# Reading an antibody interface on a bacterial MmcQ-like protein

The target is a bacterial MmcQ-like protein, and the binder is an antibody Fv, the paired variable domains of a heavy and a light chain.

Target sequence: MNTQQAKDLCNSFPAAVEALHGPPSNILTYTVGGKHFAWFKTSEPEQWRFSFRATPERFLELTGMPGVKPARFMARYHWVTIVNVRAFPEDYLRELVQWSYERALASLSKTRQRALLAAIQA

Starting design: VH: EVQLVESGGGLVQPGGSLRLSCAASGFTISDYAMHWVRQAPGKGLEWVASIDLNYGSTYYADSVKGRFTISADTSKNTAYLQMNSLRAEDTAVYYCARNLGKYNPLFYFYYWGQGTLVTVSS VL: DIQMTQSPSSLSASVGDRVTITCRASQSSYGSLAWYQQKPGKAPKLLIYSDSLLISGVPSRFSGSRSGTDFTLTISSLQPEDFATYYCQQSSSYPKYYVTFGQGTKVEIK

The two are predicted to dock like this:
Amino acid sequence: MNTQQAKDLCNSFPAAVEALHGPPSNILTYTVGGKHFAWFKTSEPEQWRFSFRATPERFLELTGMPGVKPARFMARYHWVTIVNVRAFPEDYLRELVQWSYERALASLSKTRQRALLAAIQA
Amino acid sequence: EVQLVESGGGLVQPGGSLRLSCAASGFTISDYAMHWVRQAPGKGLEWVASIDLNYGSTYYADSVKGRFTISADTSKNTAYLQMNSLRAEDTAVYYCARNLGKYNPLFYFYYWGQGTLVTVSS
Amino acid sequence: DIQMTQSPSSLSASVGDRVTITCRASQSSYGSLAWYQQKPGKAPKLLIYSDSLLISGVPSRFSGSRSGTDFTLTISSLQPEDFATYYCQQSSSYPKYYVTFGQGTKVEIK
């Protein structure tokens, strides 16, 4: 998939919020209930590198793949960065991003999860 | 309200063919993955096939690959399972299901029909 | 492909009991796990997805968890309507799509 398709994927999840942050971070973030599940770098030299959270087991496997790196400053939390989304297997990227979204949703209180569940069912 | 109604089941001899239909209402099937899951009498659940109508991708269990074809007609809001070269072990209740969310590949079978019985017997 | 071994295959329990059902993956799972409830003559009902997320309207006495290759469904206080067969289900898209169910656990009244 291309960068726009990856943005569309992130925006497709129920209650997902896209936010653009200028300097110094220069990132386009995706949150659910205030919890981050993905982001893009928006400035050179790393423009449109795509980051999301993985399990510890997947983190080890993913960071061994070509074009996948530990995310800067977030590696201890098992975030990975895909250097070029166009070069990554499309169906696997969808699975990984959906998993990251679901982990962010699962980190919310049960009350907040219930509030968001109707949006998921719609 | 979301509903899925299977039809086309019946008695068929080994080597025969049947086409199952899954008529959907309350949502547009082109927005979702649609699935077939079967259950032999007194047995557990077995995934059969899936179609992602957003991307036109189809997926099959190894036990049915080459014999079964999943398809859809979006103008009729209906999914289909063409079953050829039927065997006694294909005897089951066939359920159609819709995925929980619009994006694959994490398959969660959220809405289910009530099933249609296929009996393969000589 | 990942095989899901569900245990026990059946159990007898009383109303109010804590019930635990386990699915074990044959190797590290890269997909998510779902839990389904099925009553005789009915279609399955999705209870839990992504290891631990409850579907809207599912009672809070149901919970799911994961530890490595072990996945657990817990019913904290069994109710009369919970007597059913339970299935776990995993899916994965890499290196190819596949979906597998556990063989089921029948929960019966004691």

The site is mostly helical and rich in charge. The starting design lies along the target's stretch from Asp91 to Ala106, and also reaches Arg58 and Glu61. Residues are numbered sequentially along each chain, not by an antibody scheme.

Nothing here was measured in the lab: the structures and the effects on binding are all computational predictions. Each variant is built on, and compared with, the current lead, which at first is the starting design.

## 1. Heavy-chain P105A

Problem: What does heavy-chain P105A do in CDR-H3?

Solution: The variant ranks higher and becomes the current lead. Like the proline, Ala105 rests against the target's Arg94 and Glu95, but it and heavy-chain Leu106 now both make backbone hydrogen bonds to target Gln98. Removing the proline ring frees a backbone NH and may let the loop settle against the helix.

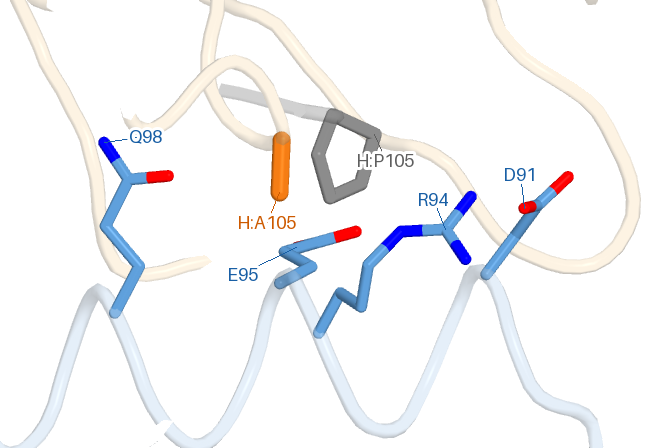
Heavy-chain P105A near Arg94, Glu95 and Gln98, with the old side chain gray, the new one orange and target residues blue. Dashes in these pictures mark polar contacts in a single prediction; some don't hold up in repeat predictions, and the text doesn't count them.

## 2. Heavy-chain Y108R, light-chain I55Y and S92N

Problem: How does heavy-chain Y108R fare alongside light-chain I55Y and S92N?

Solution: It ranks far lower, and no reliable complex emerges. In the current lead, CDR-H3's Tyr108 packs against and hydrogen-bonds to target Glu102, Ile55 leans on target Gln121, and Ser92 is marginal. Arginine could in principle pair with Glu102, but its effect cannot be separated from the others.

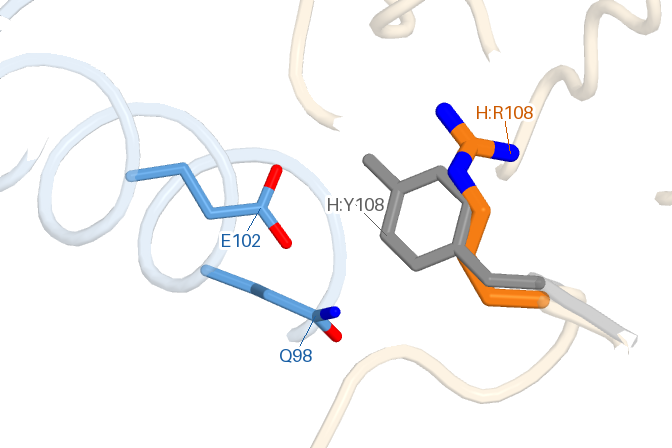
Heavy-chain Y108R near target Gln98 and Glu102, overlaid on the earlier pose.

## 3. Light-chain S29N

Problem: Does light-chain S29N, in CDR-L1, make a difference?

Solution: The ranking is about the same, so the current lead stays. Serine and asparagine both hydrogen-bond to target Arg58 through their backbone, which probably explains why this swap matters little.

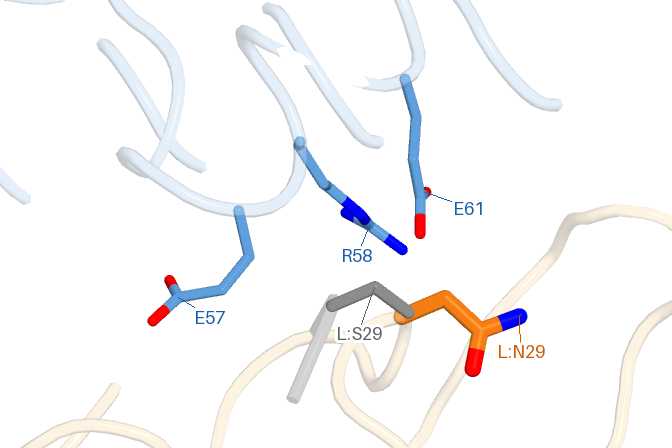
Light-chain S29N beside target Glu57, Arg58 and Glu61.

## 4. Heavy-chain L106Y

Problem: What about an aromatic ring in CDR-H3, with heavy-chain L106Y?

Solution: This variant ranks lower. Tyrosine covers the same target residues as leucine, Glu95, Gln98 and Trp99, but loses the backbone hydrogen bond to Gln98. CDR-L3 gains a hydrogen bond to Glu95 while losing packing there and on Asp91. The larger ring may push the loops out of place.

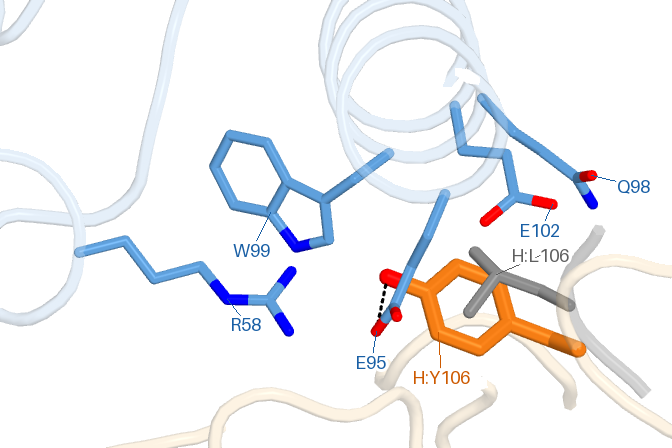
Heavy-chain L106Y among target Glu95, Gln98 and Trp99.

## 5. Light-chain L53W, S91R and S93V

Problem: What follows from combining light-chain L53W, S91R and S93V?

Solution: The design ranks far lower, with its placement on the target uncertain. Leu53 in CDR-L2 had nestled against target Glu102, Leu105 and Ala106. In CDR-L3, Ser91 only grazed target Glu95, while Ser93 hydrogen-bonded to Glu95 and the Asp91 backbone. Added bulk or the loss of Ser93's hydroxyl could be responsible.

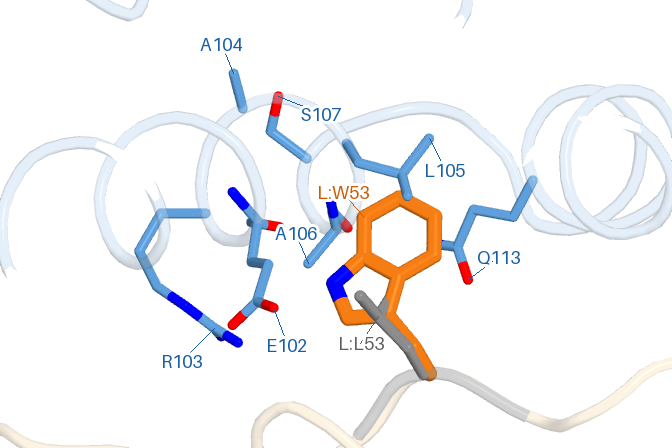
Light-chain L53W near target Glu102, Leu105 and Ala106, superimposed on the earlier pose.

## 6. Light-chain S32D, L53F and Y97R

Problem: How do light-chain S32D, L53F and Y97R work together?

Solution: They rank far lower and yield no trustworthy pose. The mutations put a charge where Ser32 brushed target Trp99, enlarge Leu53 beside target Leu105 and Ala106, and remove the Tyr97 ring from target Asp91. Any of these might upset the fit.

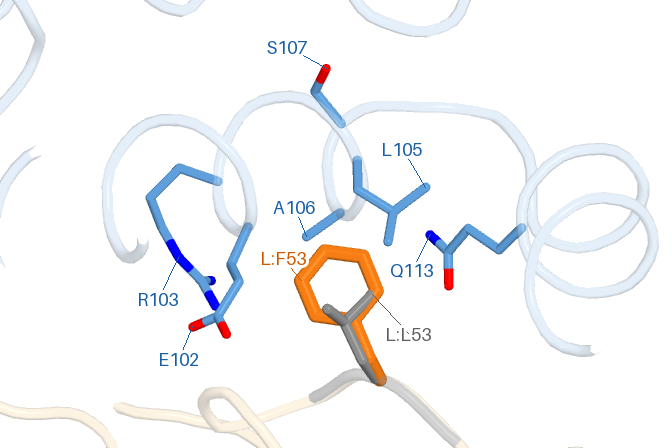
Light-chain L53F near target Glu102, Leu105 and Ala106, placed on the earlier pose.

## 7. Light-chain Y94E and Y97N

Problem: What happens when light-chain Y94E and Y97N replace two CDR-L3 tyrosines?

Solution: The pair ranks far lower. Tyr94 had packed against the target's Pro89 and Tyr92, and Tyr97 against its Asp91; neither replacement holds a lasting contact. Smaller polar side chains probably cannot supply the broad surface of the rings, and glutamate adds negative charge near an acidic patch.

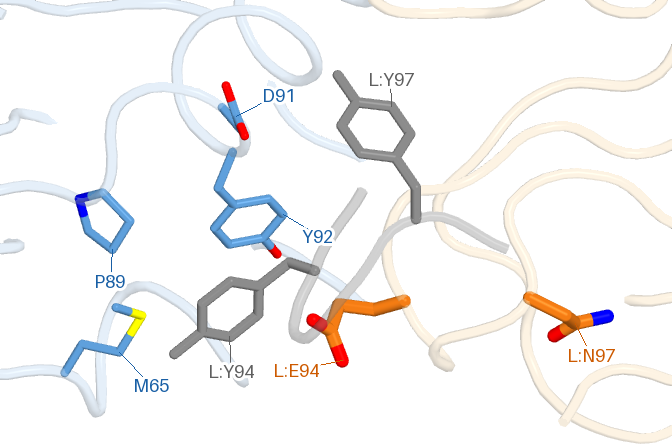
Light-chain Y94E and Y97N with target Met65, Pro89, Asp91 and Tyr92.

## 8. Heavy-chain Y103N and A105K, light-chain S93R

Problem: Where do heavy-chain Y103N and A105K land with light-chain S93R?

Solution: They rank far lower, leaving the binding mode unresolved. Tyr103 had touched target Phe13, Pro14 and Gln98, while Ala105 and Ser93 sat close against the helix at Glu95. Long cationic side chains may not fit there, despite the nearby acids, though no mutation is tested alone.

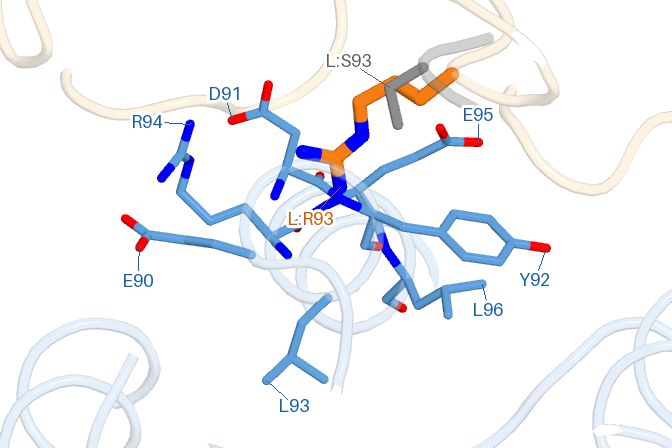
Light-chain S93R near target Asp91 and Glu95, overlaid on the earlier pose.

## 9. Heavy-chain L106I, light-chain S29I and Y97K

Problem: What comes of heavy-chain L106I with light-chain S29I and Y97K?

Solution: This combination ranks far lower. None of the new residues keeps a stable contact, where their predecessors engaged the target's Glu95, Gln98 and Trp99 (Leu106), Arg58 (Ser29) and Asp91 (Tyr97). Heavy-chain Ala105 also leaves Arg94 and Glu95. The whole Fv appears to shift, obscuring which mutation is responsible.

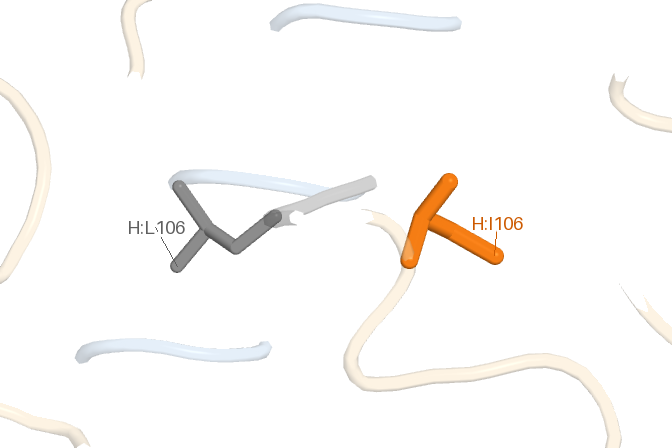
Heavy-chain L106I, with the old binder laid onto the new pose and no target residue close enough to draw.

## 10. Heavy-chain L106I, light-chain D51E

Problem: And if heavy-chain L106I is paired with light-chain D51E?

Solution: The result ranks higher, and both mutations enter the current lead. Ile106 keeps leucine's packing and its backbone bond to target Gln98. In CDR-L2, Asp51 had only skimmed target Arg103, whereas Glu51 forms a salt bridge with it and a hydrogen bond to target Trp99. Glutamate's extra reach is a plausible explanation, although isoleucine may contribute.

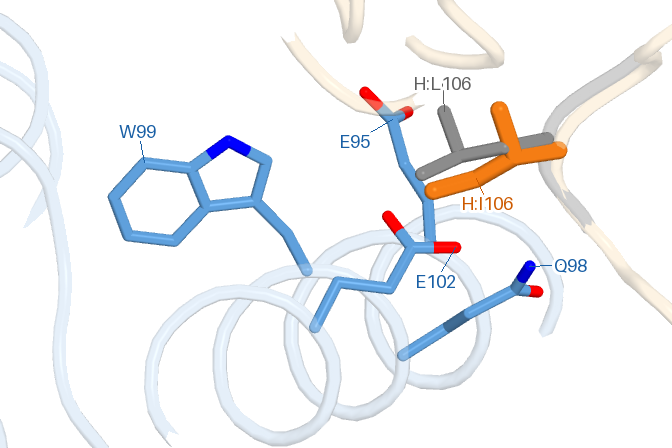
Heavy-chain L106I against target Glu95, Gln98 and Trp99.

## 11. Light-chain Y49R

Problem: How does the framework mutation light-chain Y49R play out?

Solution: It ranks far lower. Arg49 makes a salt bridge with target Glu102 but gives up tyrosine's packing on target Leu117. Heavy-chain Tyr32 and light-chain Ile55 also lose hold of the target's Ala122 and Gln121, respectively. An ion pair apparently cannot repay the loss of these contacts with the target's C-terminal end.

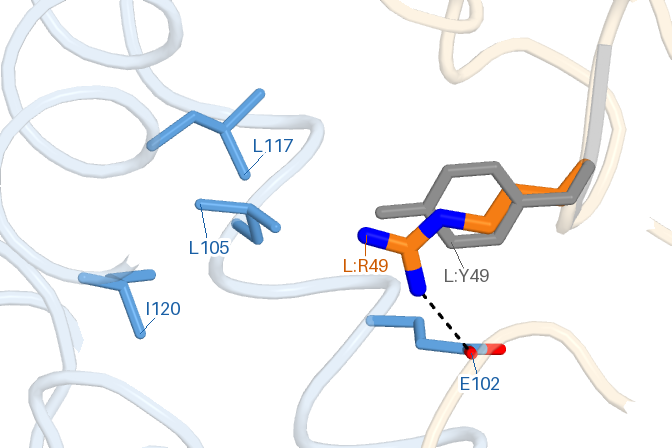
Light-chain Y49R among target Glu102, Leu105, Leu117 and Ile120.

## 12. Heavy-chain N104L

Problem: What is the effect of heavy-chain N104L in CDR-H3?

Solution: The variant ranks lower. Asn104 hardly met target Gln98, while leucine packs against both Gln98 and Phe13, so the contacts do not explain the drop. Asparagine may better suit the loop's shape.

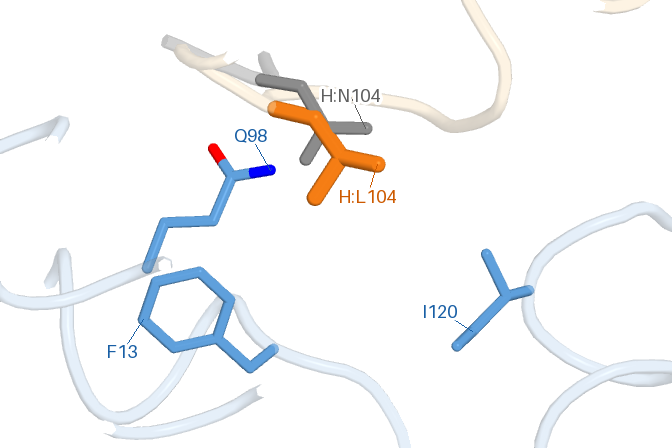
Heavy-chain N104L near target Phe13, Gln98 and Ile120.

## 13. Heavy-chain Y110L, light-chain S29K and Y30D

Problem: How does heavy-chain Y110L do with light-chain S29K and Y30D?

Solution: Together they rank lower. Lys29 gains a salt bridge to target Glu61, but Asp30 lacks Tyr30's backbone bond to target Arg58. In CDR-H3, Leu110 loses tyrosine's hydrogen bond and packing on target Gln121, and other heavy-chain contacts with Asp91, Gln121 and Ala122 disappear. These losses seem to outweigh the new charge pair.

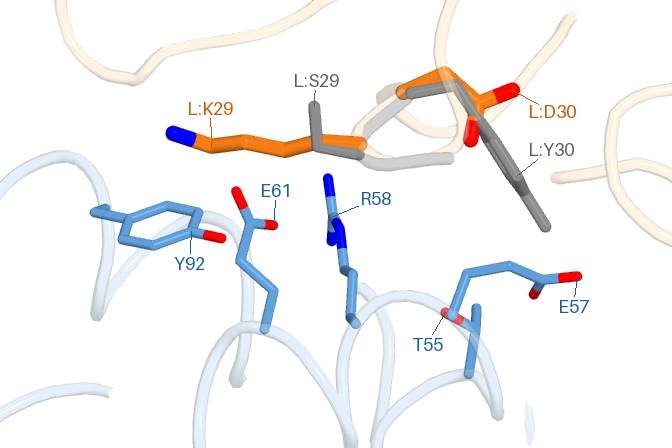
Light-chain Y30D and S29K near target Glu57, Arg58 and Glu61.

## 14. Heavy-chain Y103A, light-chain Y30A and L54Q

Problem: What do heavy-chain Y103A and light-chain Y30A and L54Q add up to?

Solution: This trio ranks higher and becomes the current lead. Tyr103 by now had no persistent contact, whereas Ala103 packs on target Phe13 and adds a backbone hydrogen bond to target Gln98. Ala30 gives up the backbone bond to target Arg58, and Gln54, like the leucine before it, stays peripheral near target Leu117. A closer approach by CDR-H3 may drive the gain, but the credit cannot be divided.

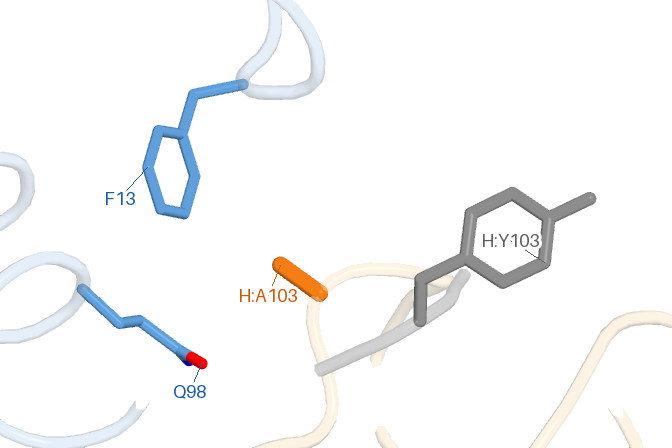
Heavy-chain Y103A beside target Phe13 and Gln98.

## 15. Light-chain S91E

Problem: What does light-chain S91E do on its own in CDR-L3?

Solution: It ranks far lower, and the complex can no longer be modelled with confidence. Ser91 made only glancing contact with target Glu95. Glutamate there could repel Glu95 or simply crowd the loop; crowding would also fit the earlier variant containing S91R.

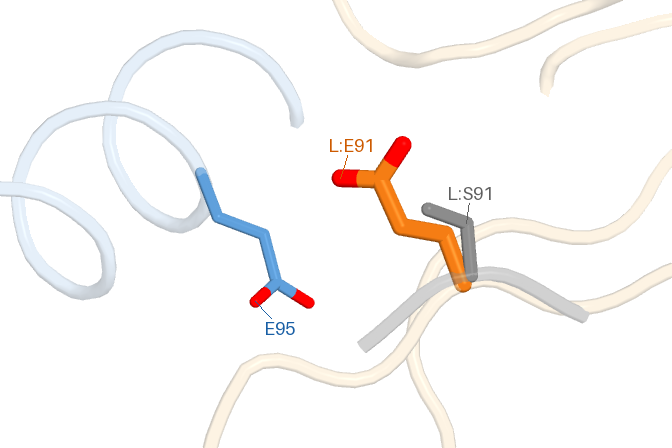
Light-chain S91E near target Glu95, superimposed on the earlier pose.

## 16. Light-chain S29I and S56G

Problem: How do light-chain S29I and S56G compare with the current lead?

Solution: They rank lower. Ser29 and CDR-L2's Ser56 made backbone hydrogen bonds to target Arg58 and Gln121, respectively, and both fade to slight contact. Heavy-chain Tyr59 also loses its bond to target Asp91. Branched isoleucine and flexible glycine may change how the backbone is presented.

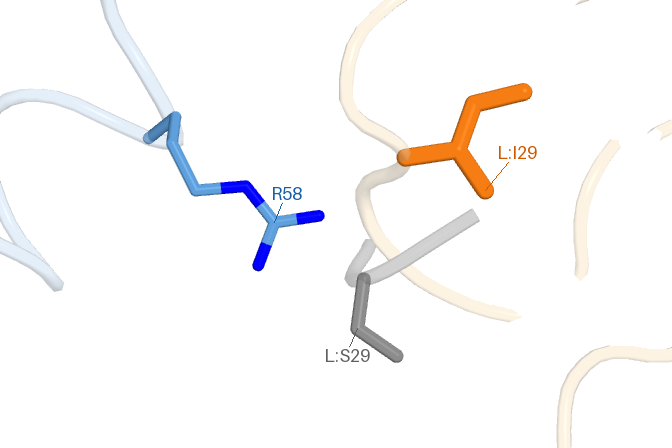
Light-chain S29I near target Arg58, with the old binder laid onto the new pose.

## What this target wants

The best design overall is variant 14, which ranks far higher than the start and has a confidently predicted interface. It carries heavy-chain Y103A, P105A and L106I, and light-chain Y30A, D51E and L54Q.

Final design: VH: EVQLVESGGGLVQPGGSLRLSCAASGFTISDYAMHWVRQAPGKGLEWVASIDLNYGSTYYADSVKGRFTISADTSKNTAYLQMNSLRAEDTAVYYCARNLGKANAIFYFYYWGQGTLVTVSS VL: DIQMTQSPSSLSASVGDRVTITCRASQSSAGSLAWYQQKPGKAPKLLIYSESLQISGVPSRFSGSRSGTDFTLTISSLQPEDFATYYCQQSSSYPKYYVTFGQGTKVEIK

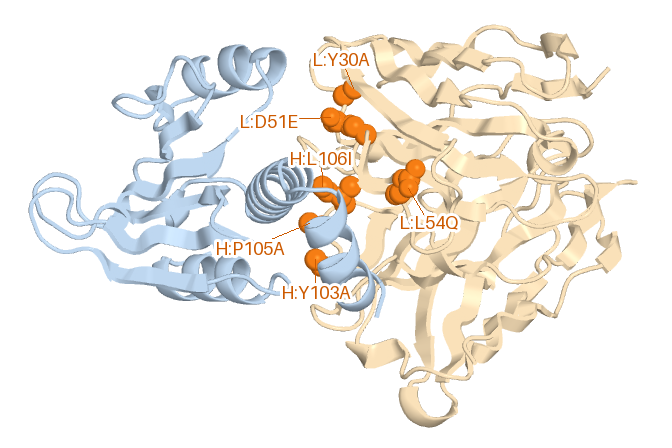
The final complex, with the target pale blue, the binder pale orange and side chains that differ from the start as orange spheres.

The predictions favor a compact CDR-H3, with alanines at heavy-chain 103 and 105 and an aliphatic residue at 106, all hydrogen-bonding through their backbone to target Gln98. Asparagine is preferred to leucine at 104. Heavy-chain Tyr108 and Tyr110 hold the target's Glu102 and Gln121.

On the light chain, the favored design has glutamate at 51 reaching target Trp99 and Arg103, leucine at 53 against Leu105 and Ala106, and tyrosine at 49 over Leu117. CDR-L3 keeps small serines at 91 and 93 near Glu95, and tyrosines at 94 and 97 covering Pro89, Tyr92 and Asp91. Serine or asparagine serves at 29.

The predictions argue against crowding the central helix, trading well-packed tyrosines for charges, and loosening contacts with the target's C-terminal end. Even on this charged surface, a new salt bridge looks worthwhile only when the surrounding fit survives.